# A nanobody on the helical face of a DUF1659 protein

An isoleucine on one of the target's helices lies at the centre of this site, with a phenylalanine one turn along and a glutamate one turn back. The target is a DUF1659 domain-containing protein from Bacilli, possibly just one domain of it, and the binder is a 126-residue nanobody.

Target sequence: MANVDFKEAVVRLTYDAGLTQDGKMIKKAKTYRNVKQTATADQLSELTGILSSFSSFPIIAAEKIETGNIQN

Starting nanobody: QVQLVESGGGSVQAGGSLRLSCAASGNLSSALAVGWFRQAPGKEREGVAALLNLIGRAYYADSVKGRFTVSLDNAKNTVYLQMNSLKPEDTALYYCAADYSYSGGGPLSPAQYEYWGQGTQVTVSA

Co-folded model of the target and the binder:
Amino acid sequence: MANVDFKEAVVRLTYDAGLTQDGKMIKKAKTYRNVKQTATADQLSELTGILSSFSSFPIIAAEKIETGNIQN
Amino acid sequence: QVQLVESGGGSVQAGGSLRLSCAASGNLSSALAVGWFRQAPGKEREGVAALLNLIGRAYYADSVKGRFTVSLDNAKNTVYLQMNSLKPEDTALYYCAADYSYSGGGPLSPAQYEYWGQGTQVTVSA
């Protein structure tokens, strides 16, 4: 029986870093690896708050990205 | 309520090492951050080292980078501060702190932390 086993979770924050000369939004992203599998949505929301304190740019997206190993 | 108890402080000559321990009554593995702070007489409490527990990432004050290491032992529910190459300016009362909710600061900001220990004295002689 095949399984998908947890491999990794990351949090990716995307920031509004201003505008290009042409007026398009510059998006910058930071990825934080090794997020605990057991982190709840509330915990991740609180973590995002702390992590955003490192940047003067406003957050426009916060994402959890989870990968799994396909096992046979 | 989380209770934090520091230990491992003492007197040491400059260049020496100490390891501080902080045992917790509450589950540190679910904390947003655990950290070490220090306060010298007449000065404000300052952040020394912190671990963002959910991602295992450590942050250090510039004055201690390369000399101090923060770590968490989940099995013992204990956070450590390994202090190497100690200098007289490291003399202070050292506090362990833990945080479970965002309060509008960074990991080295005292205002971000909810729970505090009583402190352990570190004295570094020239």
């Amino acid at each position: 029986m095949a399984n998908v086993d947890f491999k990794e979770a990351v949090v990716r924050l995307t920031y509004d870093a201003g505008l290009t000369q042409d007026g398009k939004m510059i998006k910058k992203a930071k990825t934080y690896r090794n997020v605990k599998q057991t982190a709840t949505a509330d915990q991740l929301s609180e973590l995002t708050g702390i992590l955003s304190s490192f940047s003067s740019f406003p957050i426009i997206a916060a994402e959890k990205i989870e990968t799994g190993n396909i096992q046979n | 309520q989380v209770q934090l108890v520091e230990s491992g402080g003492g007197s040491v000559q400059a260049g020496g090492s100490l390891r501080l321990s902080c045992a917790a009554s509450g589950n540190l593995s679910s904390a947003l951050a655990v950290g070490w702070f220090r306060q010298a007489p007449g000065k404000e409490r300052e952040g020394v080292a912190a671990l963002l527990n959910l991602i295992g990432r450590a942050y250090y004050a510039d004055s201690v980078k390369g000399r101090f290491t923060v770590s968490l032992d989940n099995a013992k529910n204990t956070v450590y501060l390994q202090m190497n190459s100690l200098k007289p300016e490291d003399t202070a009362l050292y506090y362990c702190a833990a945080d479970y909710s965002y309060s509008g600061g960074g990991p080295l900001s005292p205002a971000q932390y909810e729970y505090w220990g009583q402190g352990t004295q570190v004295t570094v002689s020239a």

Numbering runs sequentially along each chain and follows no antibody scheme. Every structure and outcome here is computed, with no assay behind it.

The central isoleucine is the target's Ile50, flanked by Glu46 and Phe54. The nanobody's three binding loops, CDR1, CDR2 and CDR3, all reach it, and the first two extend to the target's Lys36 loop. Each step alters the parent sequence, meaning the best design so far, and is compared with it. The residues being changed always belong to the binder.

## CDR3 along the target helix

Q: Is phenylalanine in place of Pro107 tolerated without loss of affinity?

A: No, affinity is predicted to fall. The proline rests against the target's Phe54, whereas the variant cannot be placed on the target with confidence. An aromatic partner for Phe54 sounds attractive, but proline is compact and restrains the backbone, and the loop may need those qualities.

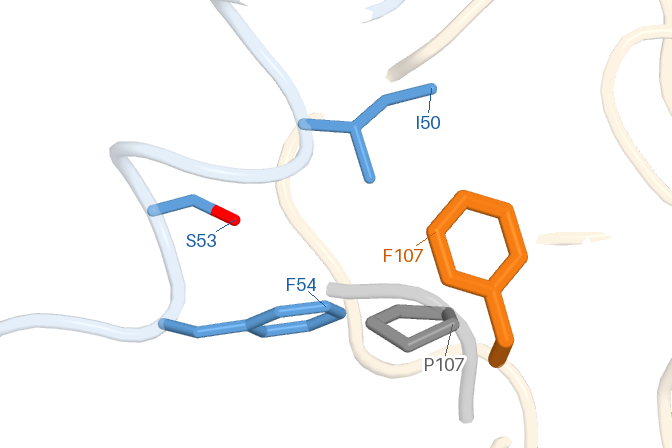
Phenylalanine in place of Pro107 near the target's Ile50, Ser53 and Phe54, with the old side chain gray, the new one orange and target residues blue. Each close-up shows one of several predicted models, with close polar atoms joined by dashes; the description keeps to bonds found in a majority of the models.

Q: Is a variant with glutamate in place of Gly106 expected to keep, gain or lose binding?

A: It is likely to lose binding. The glycine only grazes the target's Ser53, and with glutamate the model finds no reliable arrangement. There may be little room for a side chain here, or the loop may rely on glycine's flexibility.

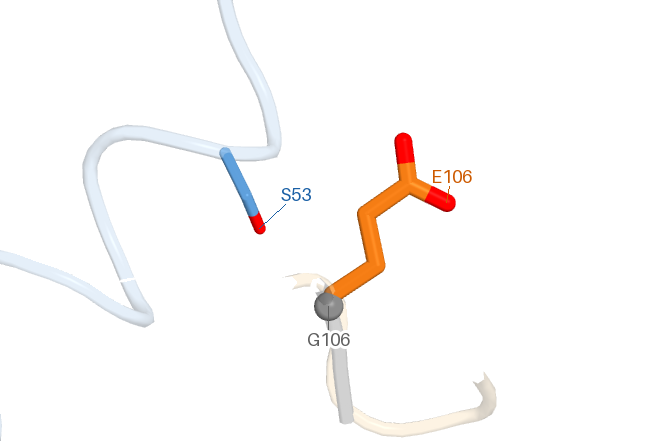
Glutamate in place of Gly106, laid onto the parent's pose near the target's Ser53.

Q: Can phenylalanine in place of Tyr102, with serine in place of Gly105, be regarded as beneficial?

A: No, the pair is predicted to be detrimental. Tyr102 lies against the target's Glu46, Gly49 and Ile50, hydrogen bonding to Glu46 through its own backbone and also to the backbone of Gly49. Gly105 brushes the target's Ile50 and Ser53. The variant's placement is uncertain, and either the missing hydroxyl or the added serine could be responsible.

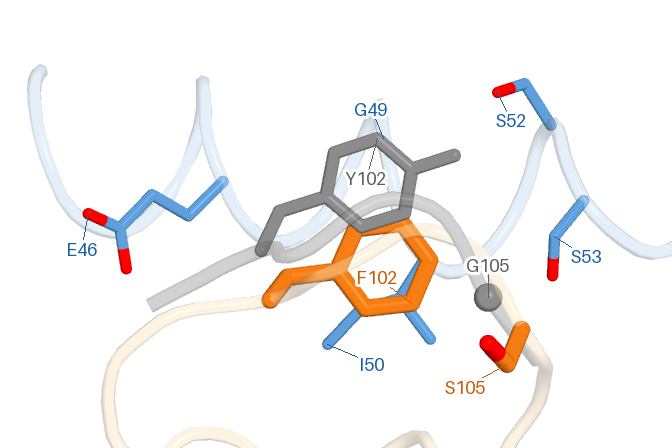
Phenylalanine in place of Tyr102 and serine in place of Gly105, near the target's Glu46, Gly49, Ile50 and Ser53.

Q: Should I worry about methionine in place of Pro107, with glycine in place of Gln112?

A: Yes, binding is predicted to worsen. The parent has Pro107 on the target's Phe54 and Gln112 just reaching Ile50, while the variant settles into no dependable position. This fits a preference for proline, though the loss of glutamine may contribute.

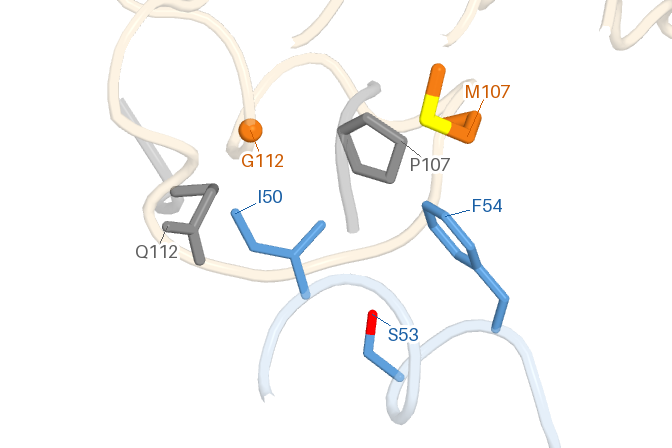
Methionine in place of Pro107 and glycine in place of Gln112, near the target's Ile50, Ser53 and Phe54.

Q: With serine in place of Tyr102, is binding tightened or loosened?

A: Loosened, by the look of the prediction, and no convincing complex emerges. Serine keeps a hydroxyl but cannot span the helix surface from the target's Glu46 to Ile50. The tyrosine ring probably matters because it can lie close over Gly49, which has no side chain.

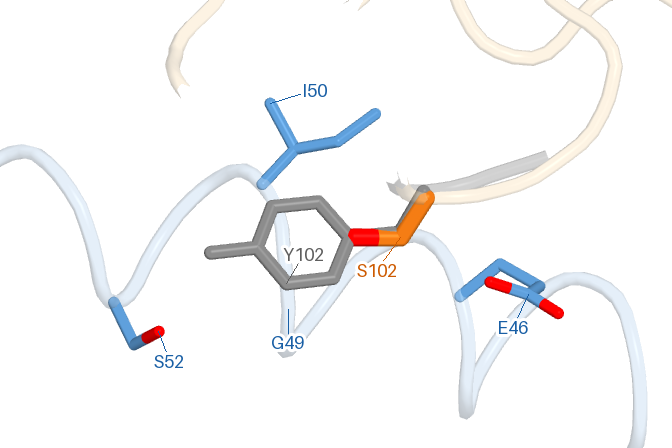
Serine in place of Tyr102, near the target's Glu46, Gly49 and Ile50.

## The polar rim and nearby loop positions

Q: With arginine in place of Ser30, does the binder become less sticky toward the target?

A: Yes, less sticky in the model. This CDR1 serine lightly touches the target's Gln43, and the arginine variant has no trustworthy placement. A long, charged side chain may be hard to fit at this edge.

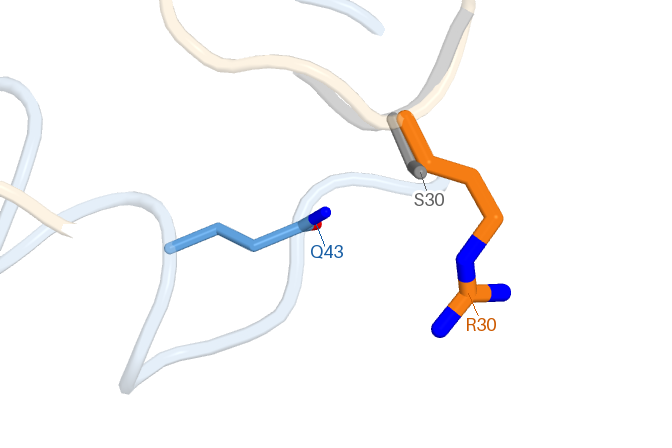
Arginine in place of Ser30, laid onto the parent's pose near the target's Gln43.

Q: Is arginine in place of Ser101 tolerated?

A: Yes, and predicted affinity even improves, so this becomes the parent sequence. Old and new side chains in this CDR3 position both only skim the target's Glu46. Elsewhere, the binder's Ile55 gains contact with the target's Leu47, and Pro107 with Ile50. A positive charge near the glutamate may help seat the binder, although no salt bridge is seen.

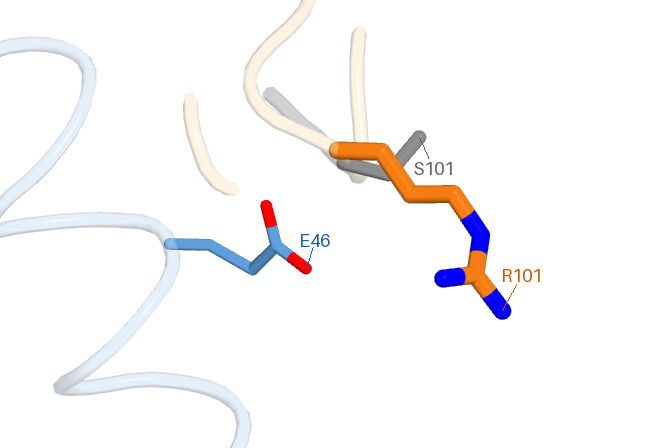
Arginine in place of Ser101, beside the target's Glu46.

Q: Would threonine in place of Asn53 keep, gain or lose binding?

A: It is likely to gain binding, and the change is carried forward. Both residues make only glancing contact with the target's Lys36, so the contacts do not explain the gain. Threonine's branched side chain might steady CDR2.

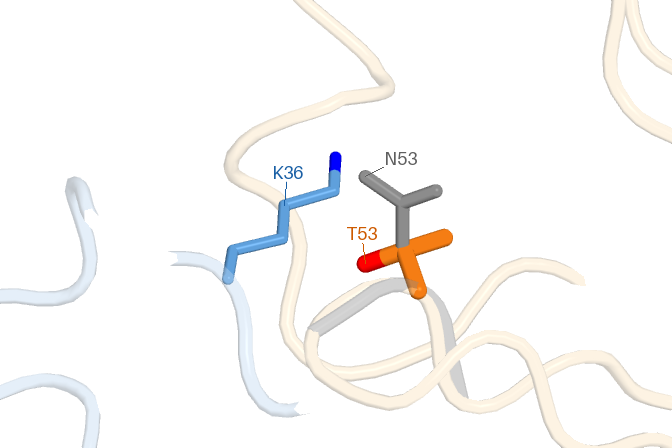
Threonine in place of Asn53, beside the target's Lys36.

Q: Is aspartate in place of Gly56 beneficial for engaging the target?

A: No, it is predicted to be strongly detrimental. This CDR2 glycine has no lasting contact with the target, yet the variant loses any well-defined placement. Glycine can adopt backbone angles that other residues resist, so it may shape the turn that presents the binder's Leu54 and Ile55.

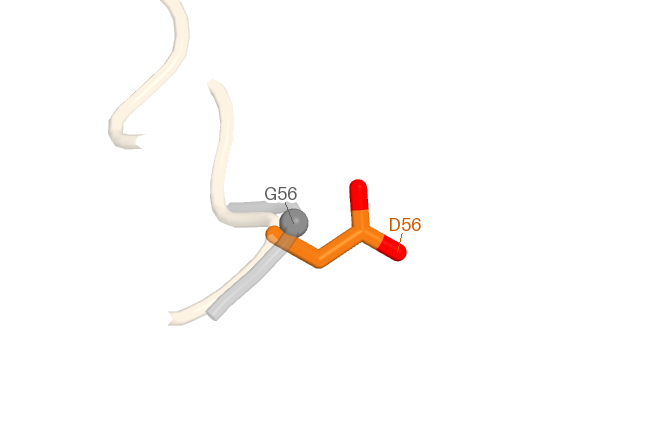
Aspartate in place of Gly56, laid onto the parent's pose, with no target residue close enough to draw.

Q: Is there cause for concern with arginine in place of both Ser103 and Ala111?

A: No, the model suggests enhanced binding, and both arginines join the parent sequence. Neither CDR3 position touches the target consistently, before or after. Longer-range electrostatics or an altered loop shape could be at work, but the contacts give no explanation and neither change can be credited alone.

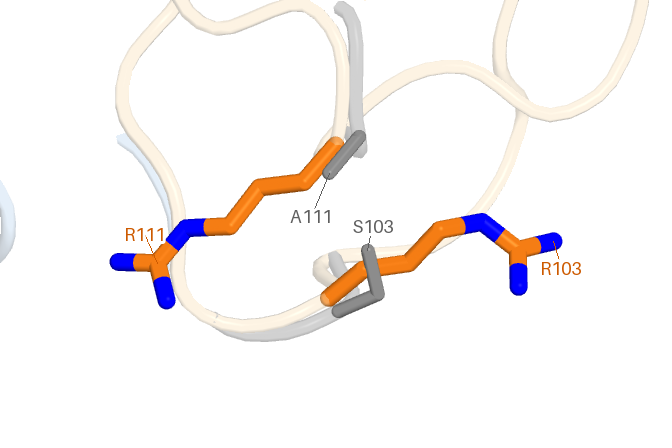
Arginine in place of Ser103 and of Ala111, with no target residue close enough to draw.

## CDR2 and the hydrophobic patch

Q: Does phenylalanine in place of Leu52 tighten or loosen binding?

A: It loosens predicted binding sharply. Leucine meets the target's Ile50, and phenylalanine extends to Leu51 and Phe54 as well. The binder's Thr53 gains a backbone hydrogen bond to the target's Lys36, but Arg101 loses the packing against Glu46 that it has in the current parent. The bigger ring may shift the binder on the helix, so extra contact need not mean a better fit.

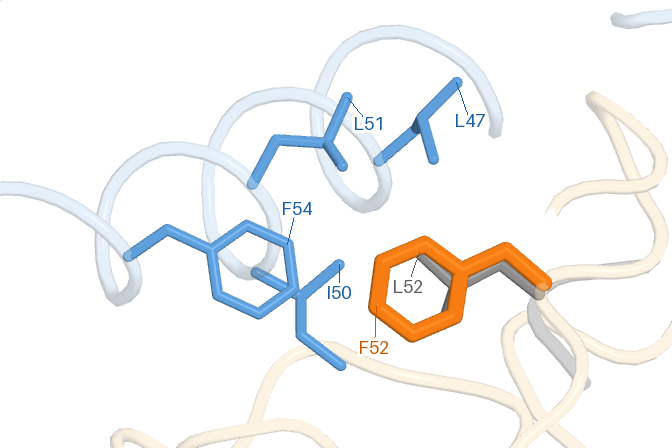
Phenylalanine in place of Leu52, among the target's Leu47, Ile50, Leu51 and Phe54.

Q: Does tyrosine in place of Leu54 make the binder less sticky?

A: No, it is predicted to be about equally sticky, and the parent keeps leucine. Both residues sit against the target's Gln43 and Leu47 and form a backbone-to-backbone hydrogen bond with Lys36. The binder's Leu52 also picks up the target's Leu51, with no evident benefit. This position seems to have room for a ring.

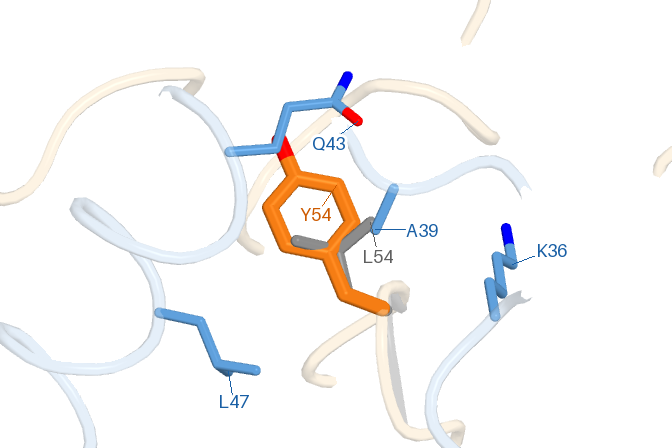
Tyrosine in place of Leu54, near the target's Lys36, Ala39, Gln43 and Leu47.

Q: Is lysine in place of Ile55, with leucine in place of Arg57, tolerated?

A: No, the predicted loss of affinity is large. Ile55 nestles among the target's Tyr32, Val35 and Leu47. Lysine keeps Tyr32 and Val35 and reaches Arg33, hydrogen bonding to its backbone, but gives up Leu47. Position 57 touches the target's Tyr32 as either residue. Putting a charge into a greasy patch is a plausible cost, though the two changes are not separated.

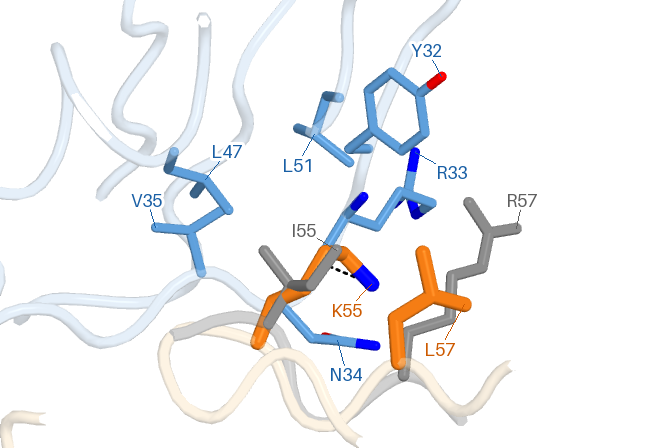
Lysine in place of Ile55 and leucine in place of Arg57, near the target's Tyr32, Arg33, Val35 and Leu47.

## Where the loops meet the helix

Q: Is histidine in place of Leu32 expected to keep, gain or lose binding?

A: It is expected to lose a great deal. This CDR1 leucine fits against the target's Glu46, Leu47 and Ile50, at the heart of the site. With histidine, the model cannot dock the binder convincingly. A flat, polar ring probably suits this spot poorly.

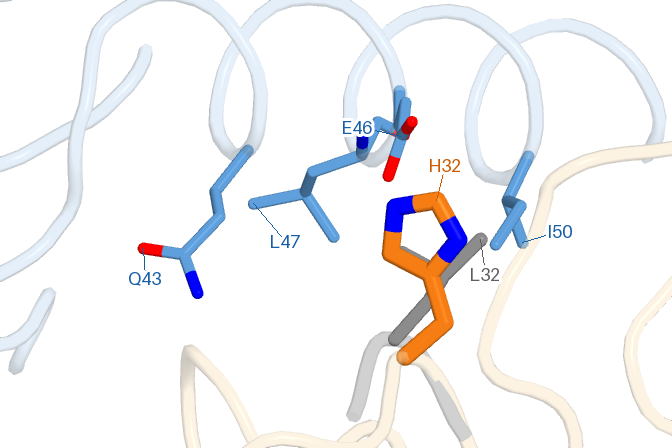
Histidine in place of Leu32, near the target's Glu46, Leu47 and Ile50.

Q: Can arginine in place of Ser30, with valine in place of Arg57, be considered beneficial?

A: No, the combination is computed to be detrimental. In the current parent, Ser30 makes a backbone hydrogen bond to the target's Gln43, which arginine only grazes. Valine loses Arg57's contact with the target's Tyr32, and the binder's Arg101 no longer packs against Glu46. Arginine at position 30 is also unfavorable alone in an earlier parent, so valine's share is unclear.

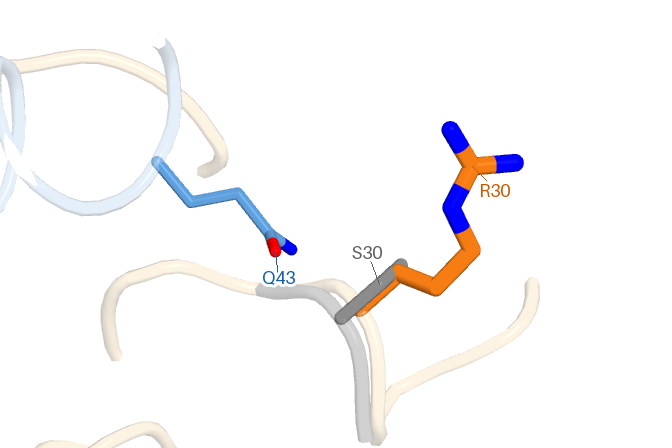
Arginine in place of Ser30, beside the target's Gln43.

Q: Should I be wary of isoleucine in place of both Leu54 and Gly106?

A: Yes, binding is predicted to weaken. Position 54 keeps its contacts with the target's Lys36, Gln43 and Leu47, while position 106 trades light touches on Ile50 and Ser53 for packing on Phe54. The binder's Ile55 gains the target's Leu51 and Tyr102 gains Ser53, but Arg57 comes close to the like-charged target Lys30. That repulsion, or the loss of glycine, may outweigh the added packing, and neither change is isolated.

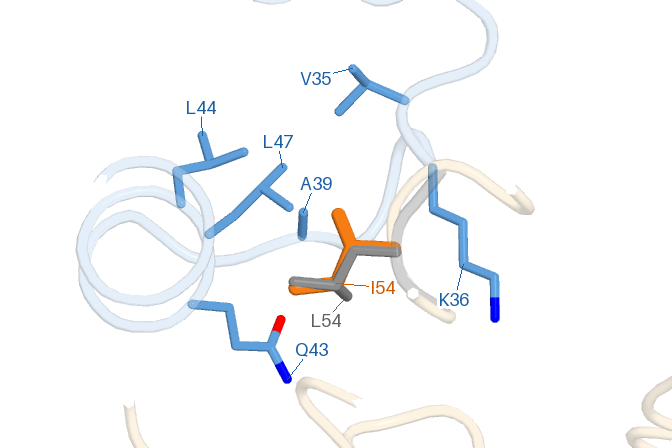
Isoleucine in place of Leu54, near the target's Val35, Lys36, Gln43 and Leu47.

Q: With phenylalanine in place of Leu32 and alanine in place of Gly105, is binding tighter or looser?

A: Much looser, the model suggests. Leu32's fit against the target's Glu46, Leu47 and Ile50, and Gly105's light contact with the helix, give way to an uncertain placement. Alongside the histidine result, this hints that rings fit badly at position 32, though the alanine could share the blame.

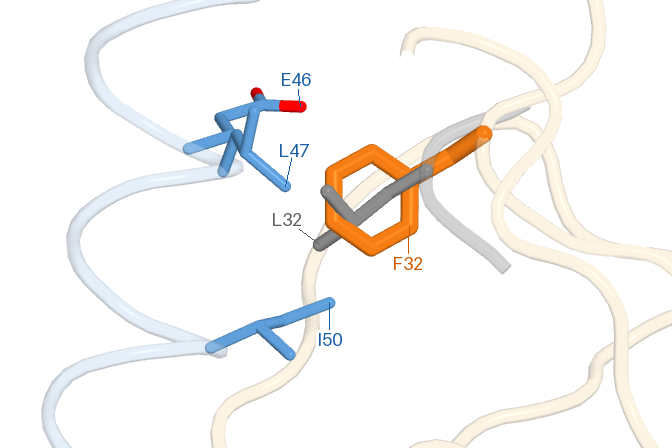
Phenylalanine in place of Leu32, near the target's Glu46, Leu47 and Ile50.

Q: With tyrosine in place of Pro107, does the binder become less sticky?

A: Yes, far less sticky by prediction. Tyrosine touches the target's Ile50 and Phe54 just as proline does, so the contacts do not account for the drop. As with phenylalanine and methionine, the likely loss is proline's compact shape or its hold on the loop.

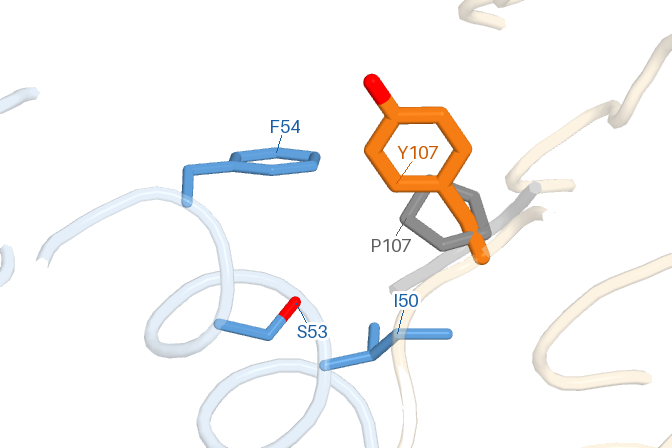
Tyrosine in place of Pro107, near the target's Ile50, Ser53 and Phe54.

## What this target wants from a binder

The best design has threonine in place of Asn53 and arginine in place of Ser101, Ser103 and Ala111. Its predicted binding is far better than the starting nanobody's, and its modelled interface is moderately confident.

Final sequence: QVQLVESGGGSVQAGGSLRLSCAASGNLSSALAVGWFRQAPGKEREGVAALLTLIGRAYYADSVKGRFTVSLDNAKNTVYLQMNSLKPEDTALYYCAADYRYRGGGPLSPRQYEYWGQGTQVTVSA

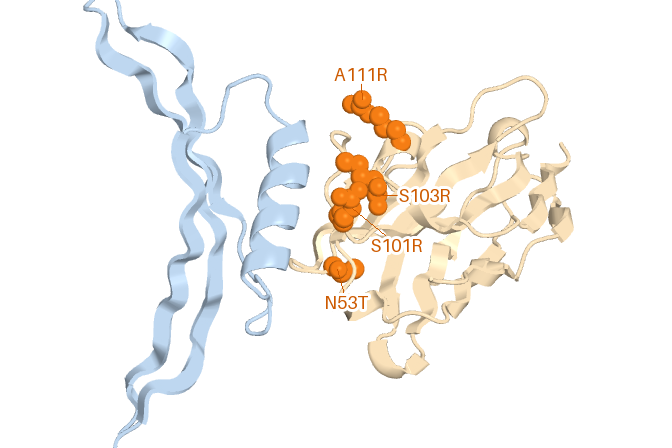
The whole final complex, with the target pale blue, the binder pale orange and the side chains that differ from the start as orange spheres.

The predictions favor medium-sized aliphatic side chains over the target's Leu47 and Ile50, supplied by the binder's Leu32, Leu52 and Ile55. They favor the binder's Tyr102 lying across the target's Glu46, Gly49 and Ile50, and Pro107 against Ile50 and Phe54, with Tyr59 also meeting Phe54. Binder position 54 accepts leucine or tyrosine while its backbone bonds to the target's Lys36.

Around that core, the predictions favor a small serine at binder position 30, threonine at 53, arginine at 101 near the target's Glu46, and the arginine pair at 103 and 111. They argue against rings at binder positions 32 and 52, larger replacements for Pro107, and aspartate at 56. Lysine at 55 and replacements for Gly105 or Gly106 also look risky, although most of that evidence comes from paired changes. On this target, the modelled gains come from the rim while the core residues stay as they are.